# Mutating a nanobody against a winged helix-turn-helix domain

The target was a winged helix-turn-helix domain-containing protein from Lactobacillaceae, possibly one domain of a longer chain.

Target sequence: MCPFRTYTVDCKINPNSVRINFTIYHNYYNGELTINFDSQTVKVNQNEIHLTPTEYKVLIILAENTSRVLTHRYLLKEVWGTESVEDTSSLRVTIATLRKKIEVNTQNQYIKTHIGVGYQMVQLDS

Starting nanobody (VHH): QVQLVESGGGLVQVGGSLRLSCVVSGSESDIEYIGWYRQAPGKRREMVADIIENSNPDYAGSVKGRFTISRDNAKKTSYLQMNNVKPEDTGVYYCRLIAYGSYWGQGTQVTVSS

A model of the two together, with the target as the first chain:
Amino acid sequence: MCPFRTYTVDCKINPNSVRINFTIYHNYYNGELTINFDSQTVKVNQNEIHLTPTEYKVLIILAENTSRVLTHRYLLKEVWGTESVEDTSSLRVTIATLRKKIEVNTQNQYIKTHIGVGYQMVQLDS
Amino acid sequence: QVQLVESGGGLVQVGGSLRLSCVVSGSESDIEYIGWYRQAPGKRREMVADIIENSNPDYAGSVKGRFTISRDNAKKTSYLQMNNVKPEDTGVYYCRLIAYGSYWGQGTQVTVSS
Repeated sequence: MCPFRTYTVDCKINPNSVRINFTIYHNYYNGELTINFDSQTVKVNQNEIHLTPTEYKVLIILAENTSRVLTHRYLLKEVWGTESVEDTSSLRVTIATLRKKIEVNTQNQYIKTHIGVGYQMVQLDS
Repeated sequence: QVQLVESGGGLVQVGGSLRLSCVVSGSESDIEYIGWYRQAPGKRREMVADIIENSNPDYAGSVKGRFTISRDNAKKTSYLQMNNVKPEDTGVYYCRLIAYGSYWGQGTQVTVSS
């Protein structure tokens, strides 16, 4: 099974294709969550959802680092360009909004909070 | 072991009022999100009203001006005040909480009759 970072469900590109061009595209799959990085399309349970640019940026950073705990400081630096952890309100609102939009039932707990540390995207069973 | 217990559902006449309650137990963490959703037969569950962190409440267009979400942190209770109800407000109403995890209540039926 392909890692998600540089591979997709289609990482076994059909070698019998008559196309002389290929499109390398990058998809992320996690439970009912699907991200197409080329089109910046996010779907949950087959329904496309709207994310602001900031929400999308936080989501893809978490997704690209699935299973790894990302600190408040790291996320604030990568998304808002600040290292000050005294101003975590924008991050907290963004995480709450992401959870609202992607965690539509109890079984789909994608984002785990690590108190005093940061956040982690959890890989759900398929 | 977070639990959400909804109450206050039932039969209400068109134009009437109803107040739903959701009591949260087992959570000592900061609440990130409180929401009320509803699901009519054959339709998707839809957001009705919610509060993200300490932001102002947000409402679905179909209920704006008629419904009010509020909370009492001392009682760990969320409320949905439903005024001037319409037949299209009929459905199962769910309380939703995000605090470490995302949690749903079991739902309470609201039936609007003429």

The site ran from a target helix bearing Arg92, Ala96, Arg99 and Lys100, through a loop containing Glu103 and Gln109, to Thr113 and Ile115. All structures and binding effects were computed, and none was measured experimentally.

Each mutant was built on the template, meaning the best design so far. Mutations always refer to the binder, which is numbered sequentially rather than by an antibody scheme.

## 1. I52T/R96K

Ile52 in CDR2 grazed the target helix. Arg96 in CDR3 hydrogen-bonded to the backbone of target Arg99, Lys100 and Glu103. The mutant complex was predicted to be far weaker than the template's, with no reliable pose. Lysine keeps the charge but probably could not reproduce arginine's spread of hydrogen bonds, although I52T may have contributed.

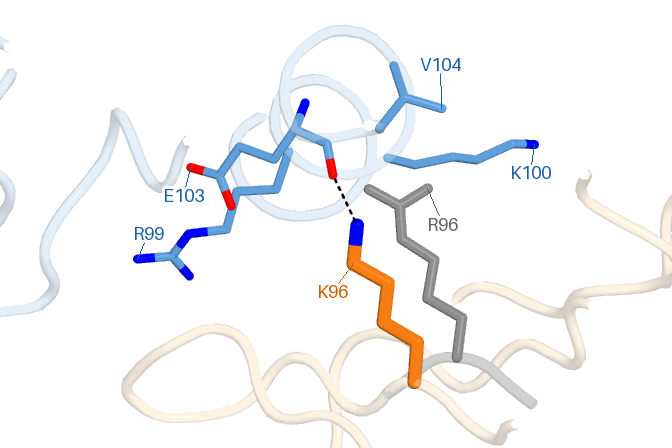
R96K near target Arg99, Lys100 and Glu103, with the old side chain gray, the new one orange and target residues blue. Here and below, any dashes link polar atoms that lie close in one sampled model; a bond that most other predictions lack is treated as absent in the text.

## 2. Y33I/S102R

Tyr33 in CDR1 lay against target Lys100, while Ser102 in CDR3 hydrogen-bonded to target Glu103 and Gln109. This variant was expected to bind much less tightly. Its placement was uncertain; losing the aromatic ring or crowding the target loop could have been responsible.

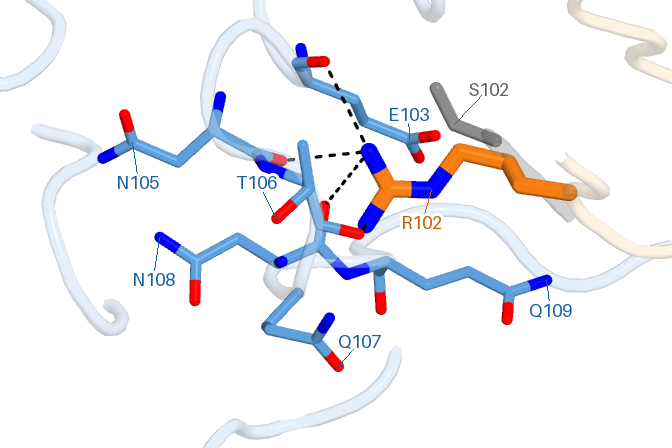
S102R beside target Glu103 and Gln109.

## 3. D50A/R96Y

Asp50 in CDR2 formed a salt bridge with target Lys100, and Arg96 held the adjoining target backbone. Against the template baseline, the pair sharply lowered predicted affinity. No dependable pose emerged, plausibly because two polar anchors were removed together.

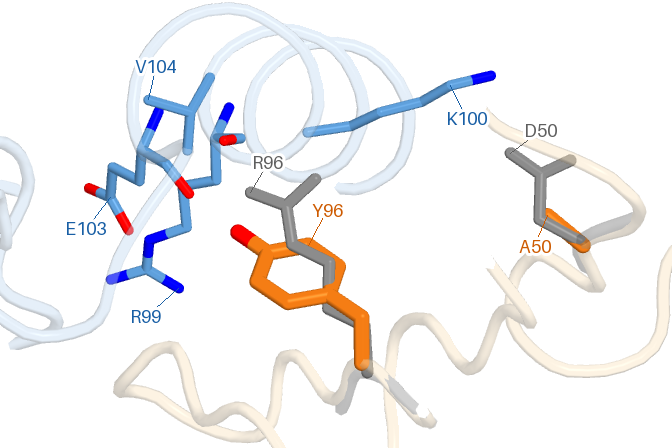
D50A/R96Y overlaid on the template pose, with target Arg99, Lys100 and Glu103.

## 4. Y33D/D50Y

Tyr33 and Asp50 both engaged target Lys100, through packing and charge respectively. In silico, affinity declined steeply, and the binder had no well-defined position. The ring and the acid had traded places, suggesting that their arrangement around the lysine mattered.

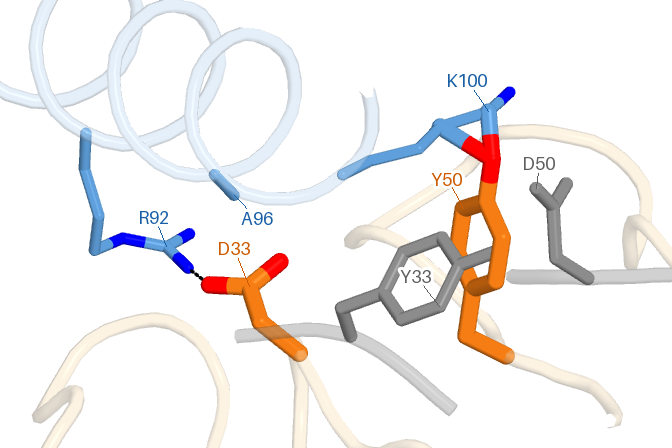
Y33D/D50Y with target Arg92, Ala96 and Lys100.

## 5. Y33R/S102T

Tyr33 rested on target Lys100, and Ser102 bonded to the target loop. The modelled complex was much weaker and lacked a trustworthy pose. Threonine preserved the hydroxyl, so the likelier problem was arginine's positive charge beside the target lysine.

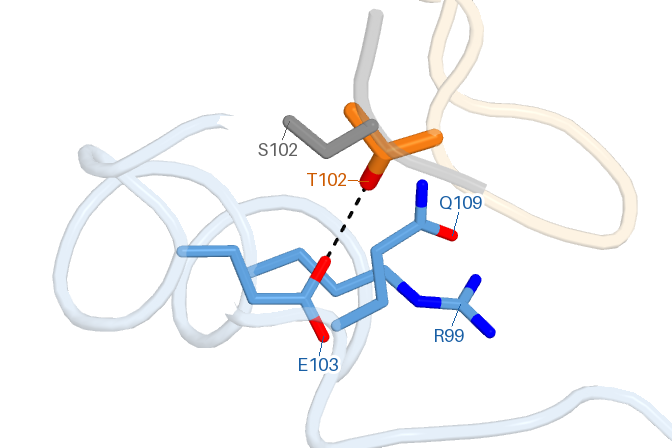
S102T with target Arg99, Glu103 and Gln109.

## 6. I98K/S102N

Ile98 in CDR3 packed against target Arg99 and Lys100, and Ser102 reached the backbone of target Glu103. Predicted binding fell far below the template's, without a settled pose. A lysine between two basic residues may have been repelled, though the asparagine's effect could not be separated.

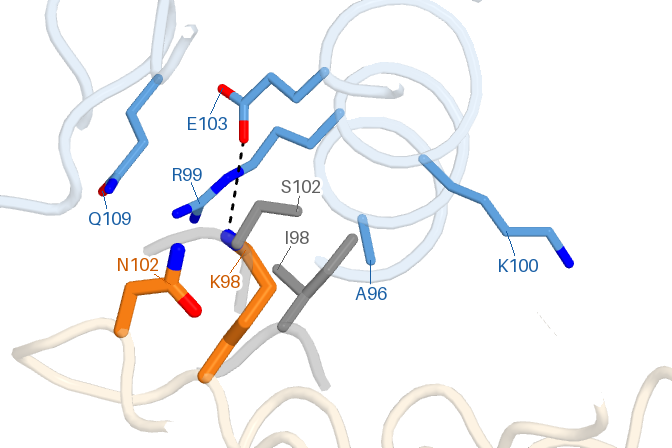
I98K/S102N near target Arg99, Lys100, Glu103 and Gln109.

## 7. E32D/D50N

Glu32 in CDR1 and Asp50 formed salt bridges with target Arg99 and Lys100, respectively. Together the mutations greatly reduced computed affinity, leaving the docking unresolved. E32D retained its charge whereas D50N did not, making the loss of the lysine's partner a plausible cause.

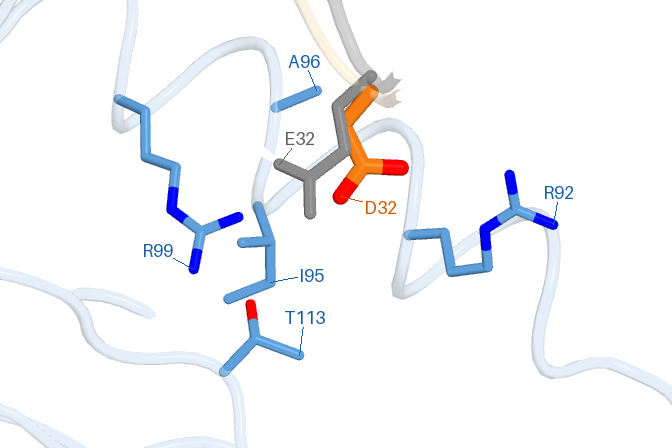
E32D with target Arg92, Ala96, Arg99 and Thr113.

## 8. E53P/G101K

Glu53 in CDR2 paired with target Arg92 and packed on target Val93. Gly101 in CDR3 only brushed target Gln109. Modelled affinity dropped heavily, and no convincing pose was found. Proline may have distorted CDR2, but the two effects could not be distinguished.

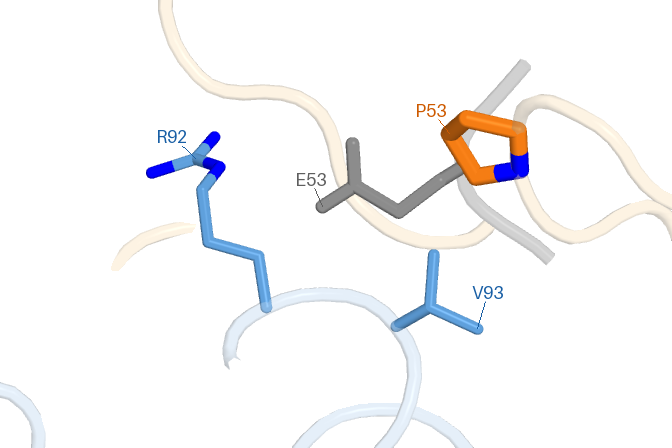
E53P beside target Arg92 and Val93.

## 9. Y100E/S102T

Tyr100 in CDR3 packed on target Ile115 and hydrogen-bonded to target Arg99 through the backbone. Ser102 bonded to target Glu103 and Gln109. The complex was predicted to be tighter, and this mutant became the template.

Thr102 kept bonds to both loop residues, while Glu100 made only glancing contacts. Elsewhere, binder Ser29 reached target Ile115, binder Glu32 bonded to target Thr113, and binder Ala99 gained a backbone bond to target Arg99. The extra acid may have suited this basic surface, though neither mutation was isolated. Threonine's acceptance here pointed further toward Y33R as the problem in mutant 5.

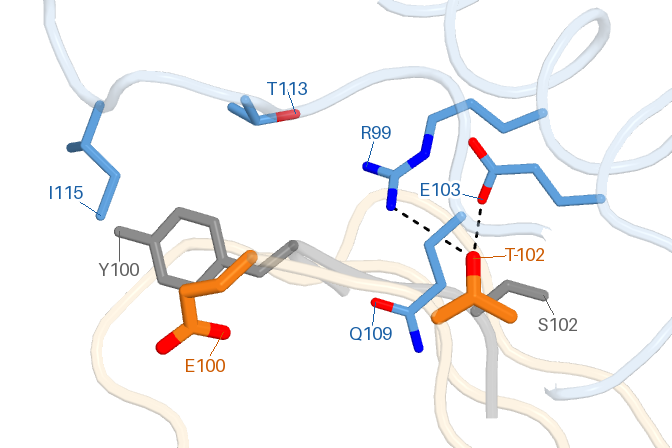
Y100E/S102T with target Arg99, Glu103, Gln109, Thr113 and Ile115.

## 10. G101T/T102P

Gly101 made a backbone hydrogen bond to target Arg99, and Thr102 bonded to target Glu103 and Gln109. Much weaker binding was expected of this variant, which could not be placed reliably. Proline lacks both a hydroxyl and a backbone NH, so it probably disrupted the bonds to the loop.

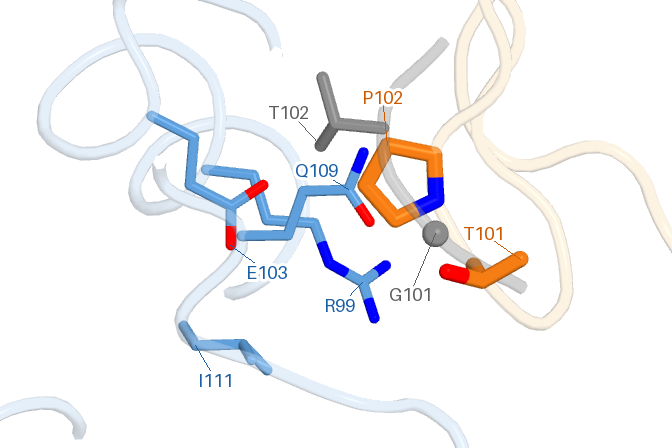
G101T/T102P near target Arg99, Glu103 and Gln109.

## 11. E32D/E53L

Glu32 contacted target Arg99 and Thr113, while Glu53 held the salt bridge to target Arg92. Relative to the template, the pair raised predicted affinity, and both mutations were carried forward.

Asp32 took over the bridge to target Arg92, and Leu53 packed on target Ser89, Arg92 and Val93. Binder Ile98 gained target Ala96, and binder Glu100 formed backbone bonds with target Thr113. The gain may have come from adding hydrophobic packing while keeping an acid on the arginine.

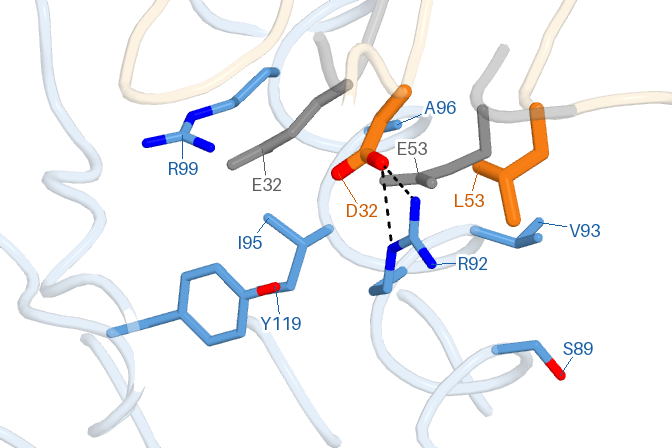
E32D/E53L with target Ser89, Arg92, Val93 and Arg99.

## 12. I98L/E100Y

Ile98 packed on target Ala96, Arg99 and Lys100. Glu100 made backbone bonds to target Arg99 and Thr113 and touched target Ile115. In silico, affinity declined markedly.

Tyr100 packed on target Thr113 and Ile115 but lost the bond to target Arg99. Both Leu98 and binder Arg96 lost their packing on target Lys100. New contacts, including a salt bridge from binder Asp58 to that lysine, apparently did not compensate for the loosened center.

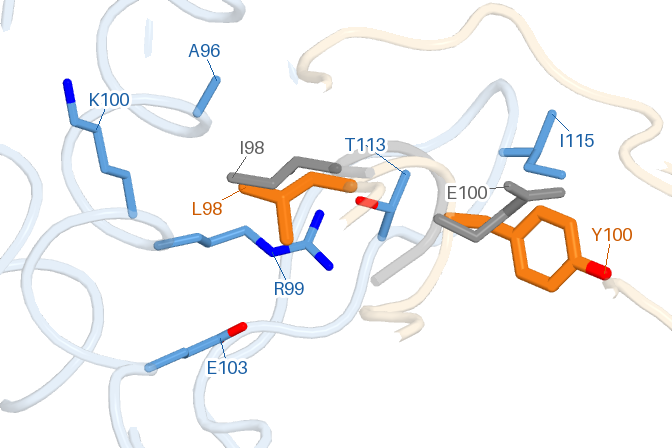
I98L/E100Y with target Ala96, Arg99, Lys100, Thr113 and Ile115.

## 13. D30H/T102R

Asp30 in CDR1 formed a salt bridge with target Arg92, and Thr102 sat against target Glu103. The computed complex was far weaker, with no credible pose. As in mutant 2, arginine may have been too large at position 102, but an acidic contact was also removed.

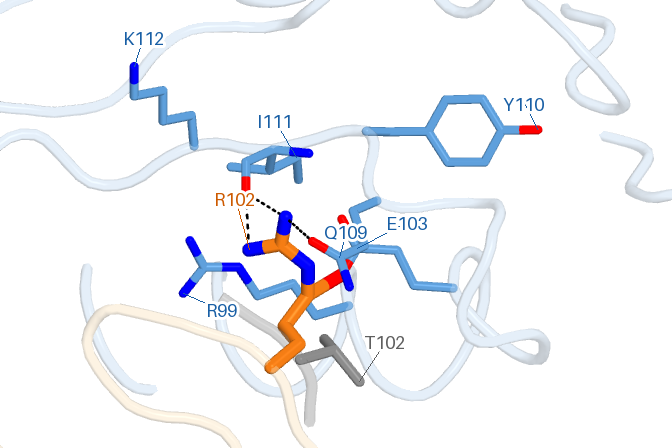
T102R near target Glu103, Gln109 and Lys112.

## 14. I52G/T102V

Ile52 packed on target Val93, and Thr102 hydrogen-bonded to target Glu103. The variant was predicted to bind much more weakly, and its orientation was undetermined. Valine matches threonine's shape without its hydroxyl, and glycine offers no side chain for packing, so either loss could have mattered.

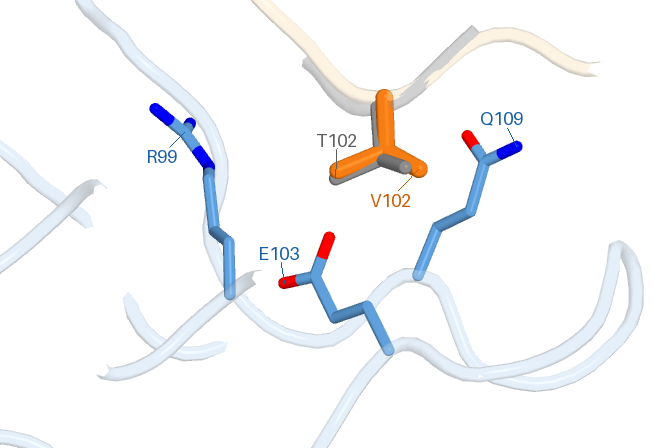
T102V with target Arg99, Glu103 and Gln109.

## 15. S29I/D32S

Ser29 in CDR1 touched target Ile115, and Asp32 paired with target Arg92. The mutations left modelled affinity well below baseline. Ile29 found no stable contact, Ser32 merely skimmed target Ala96, and binder Ile98 lost its packing on that alanine. The missing salt bridge was a likely contributor.

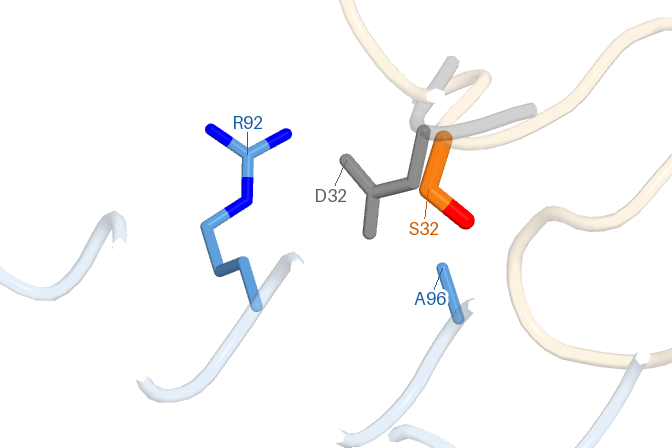
D32S beside target Arg92 and Ala96.

## 16. D32E/L53T

Asp32 paired with target Arg92, while Leu53 covered target Ser89, Arg92 and Val93. Computed affinity improved, and this mutant became the template.

Glu32 kept the bridge and also packed on target Ala96, whereas Thr53 scarcely reached target Val93. Binder Ile52 gained target Ala96 and Thr97. Binder Glu100 exchanged one backbone bond to target Thr113 for packing, and binder Ser29 left target Ile115. Closer packing at the middle of the helix may have outweighed these losses.

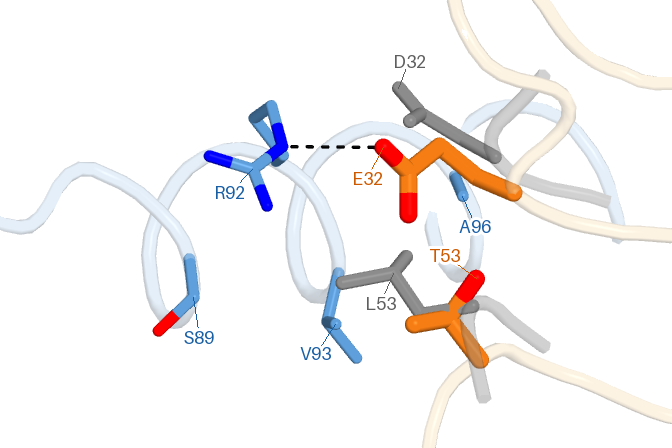
D32E/L53T with target Ser89, Arg92, Val93 and Ala96.

## 17. T53G/G101R

Thr53 lightly touched target Val93, as Gly101 did target Arg99 and Gln109. The complex was predicted to be about as tight as the template's, and the template was retained. Both new residues made the same marginal contacts, suggesting that these side chains contributed little in this background.

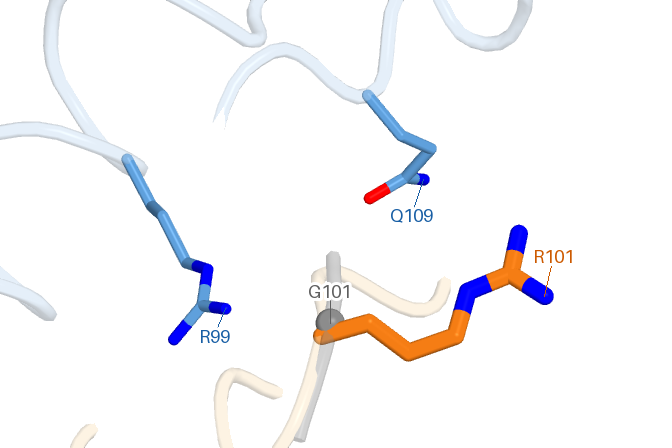
G101R near target Arg99 and Gln109.

## What the predictions favored

Mutant 16 was the best overall, with a confidently modelled interface and far stronger predicted binding than the starting design. Its net changes were E53T, Y100E and S102T, since position 32 had returned to glutamate.

Final sequence: QVQLVESGGGLVQVGGSLRLSCVVSGSESDIEYIGWYRQAPGKRREMVADIITNSNPDYAGSVKGRFTISRDNAKKTSYLQMNNVKPEDTGVYYCRLIAEGTYWGQGTQVTVSS

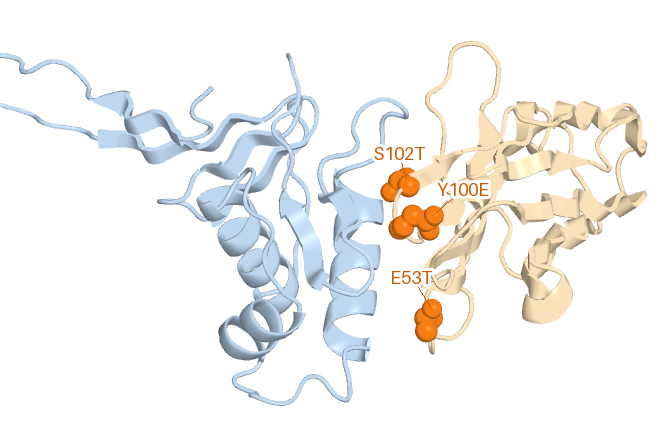
The final complex, with the target pale blue, the binder pale orange and side chains that differ from the start as orange spheres.

Because mutations came in pairs, individual preferences remained inferences. The models favored acids facing the target's basic helix: binder Glu32 against target Arg92, and binder Asp50 against target Lys100. Binder Tyr33 and Ile98 packed around that lysine, binder Ile52 covered target Ala96 and Thr97, and binder Arg96 bonded to the target backbone.

In CDR3, the predictions favored Glu100, which made backbone bonds to target Arg99 and Thr113, and a small hydroxyl-bearing residue at 102 facing target Glu103. Binder positions 53 and 101 were more permissive, though only in some combinations. The changes to avoid were neutralizing binder positions 32 or 50, replacing binder Arg96, putting positive charge at 33 or 98, introducing proline at 53 or 102, and enlarging 102 or removing its hydroxyl.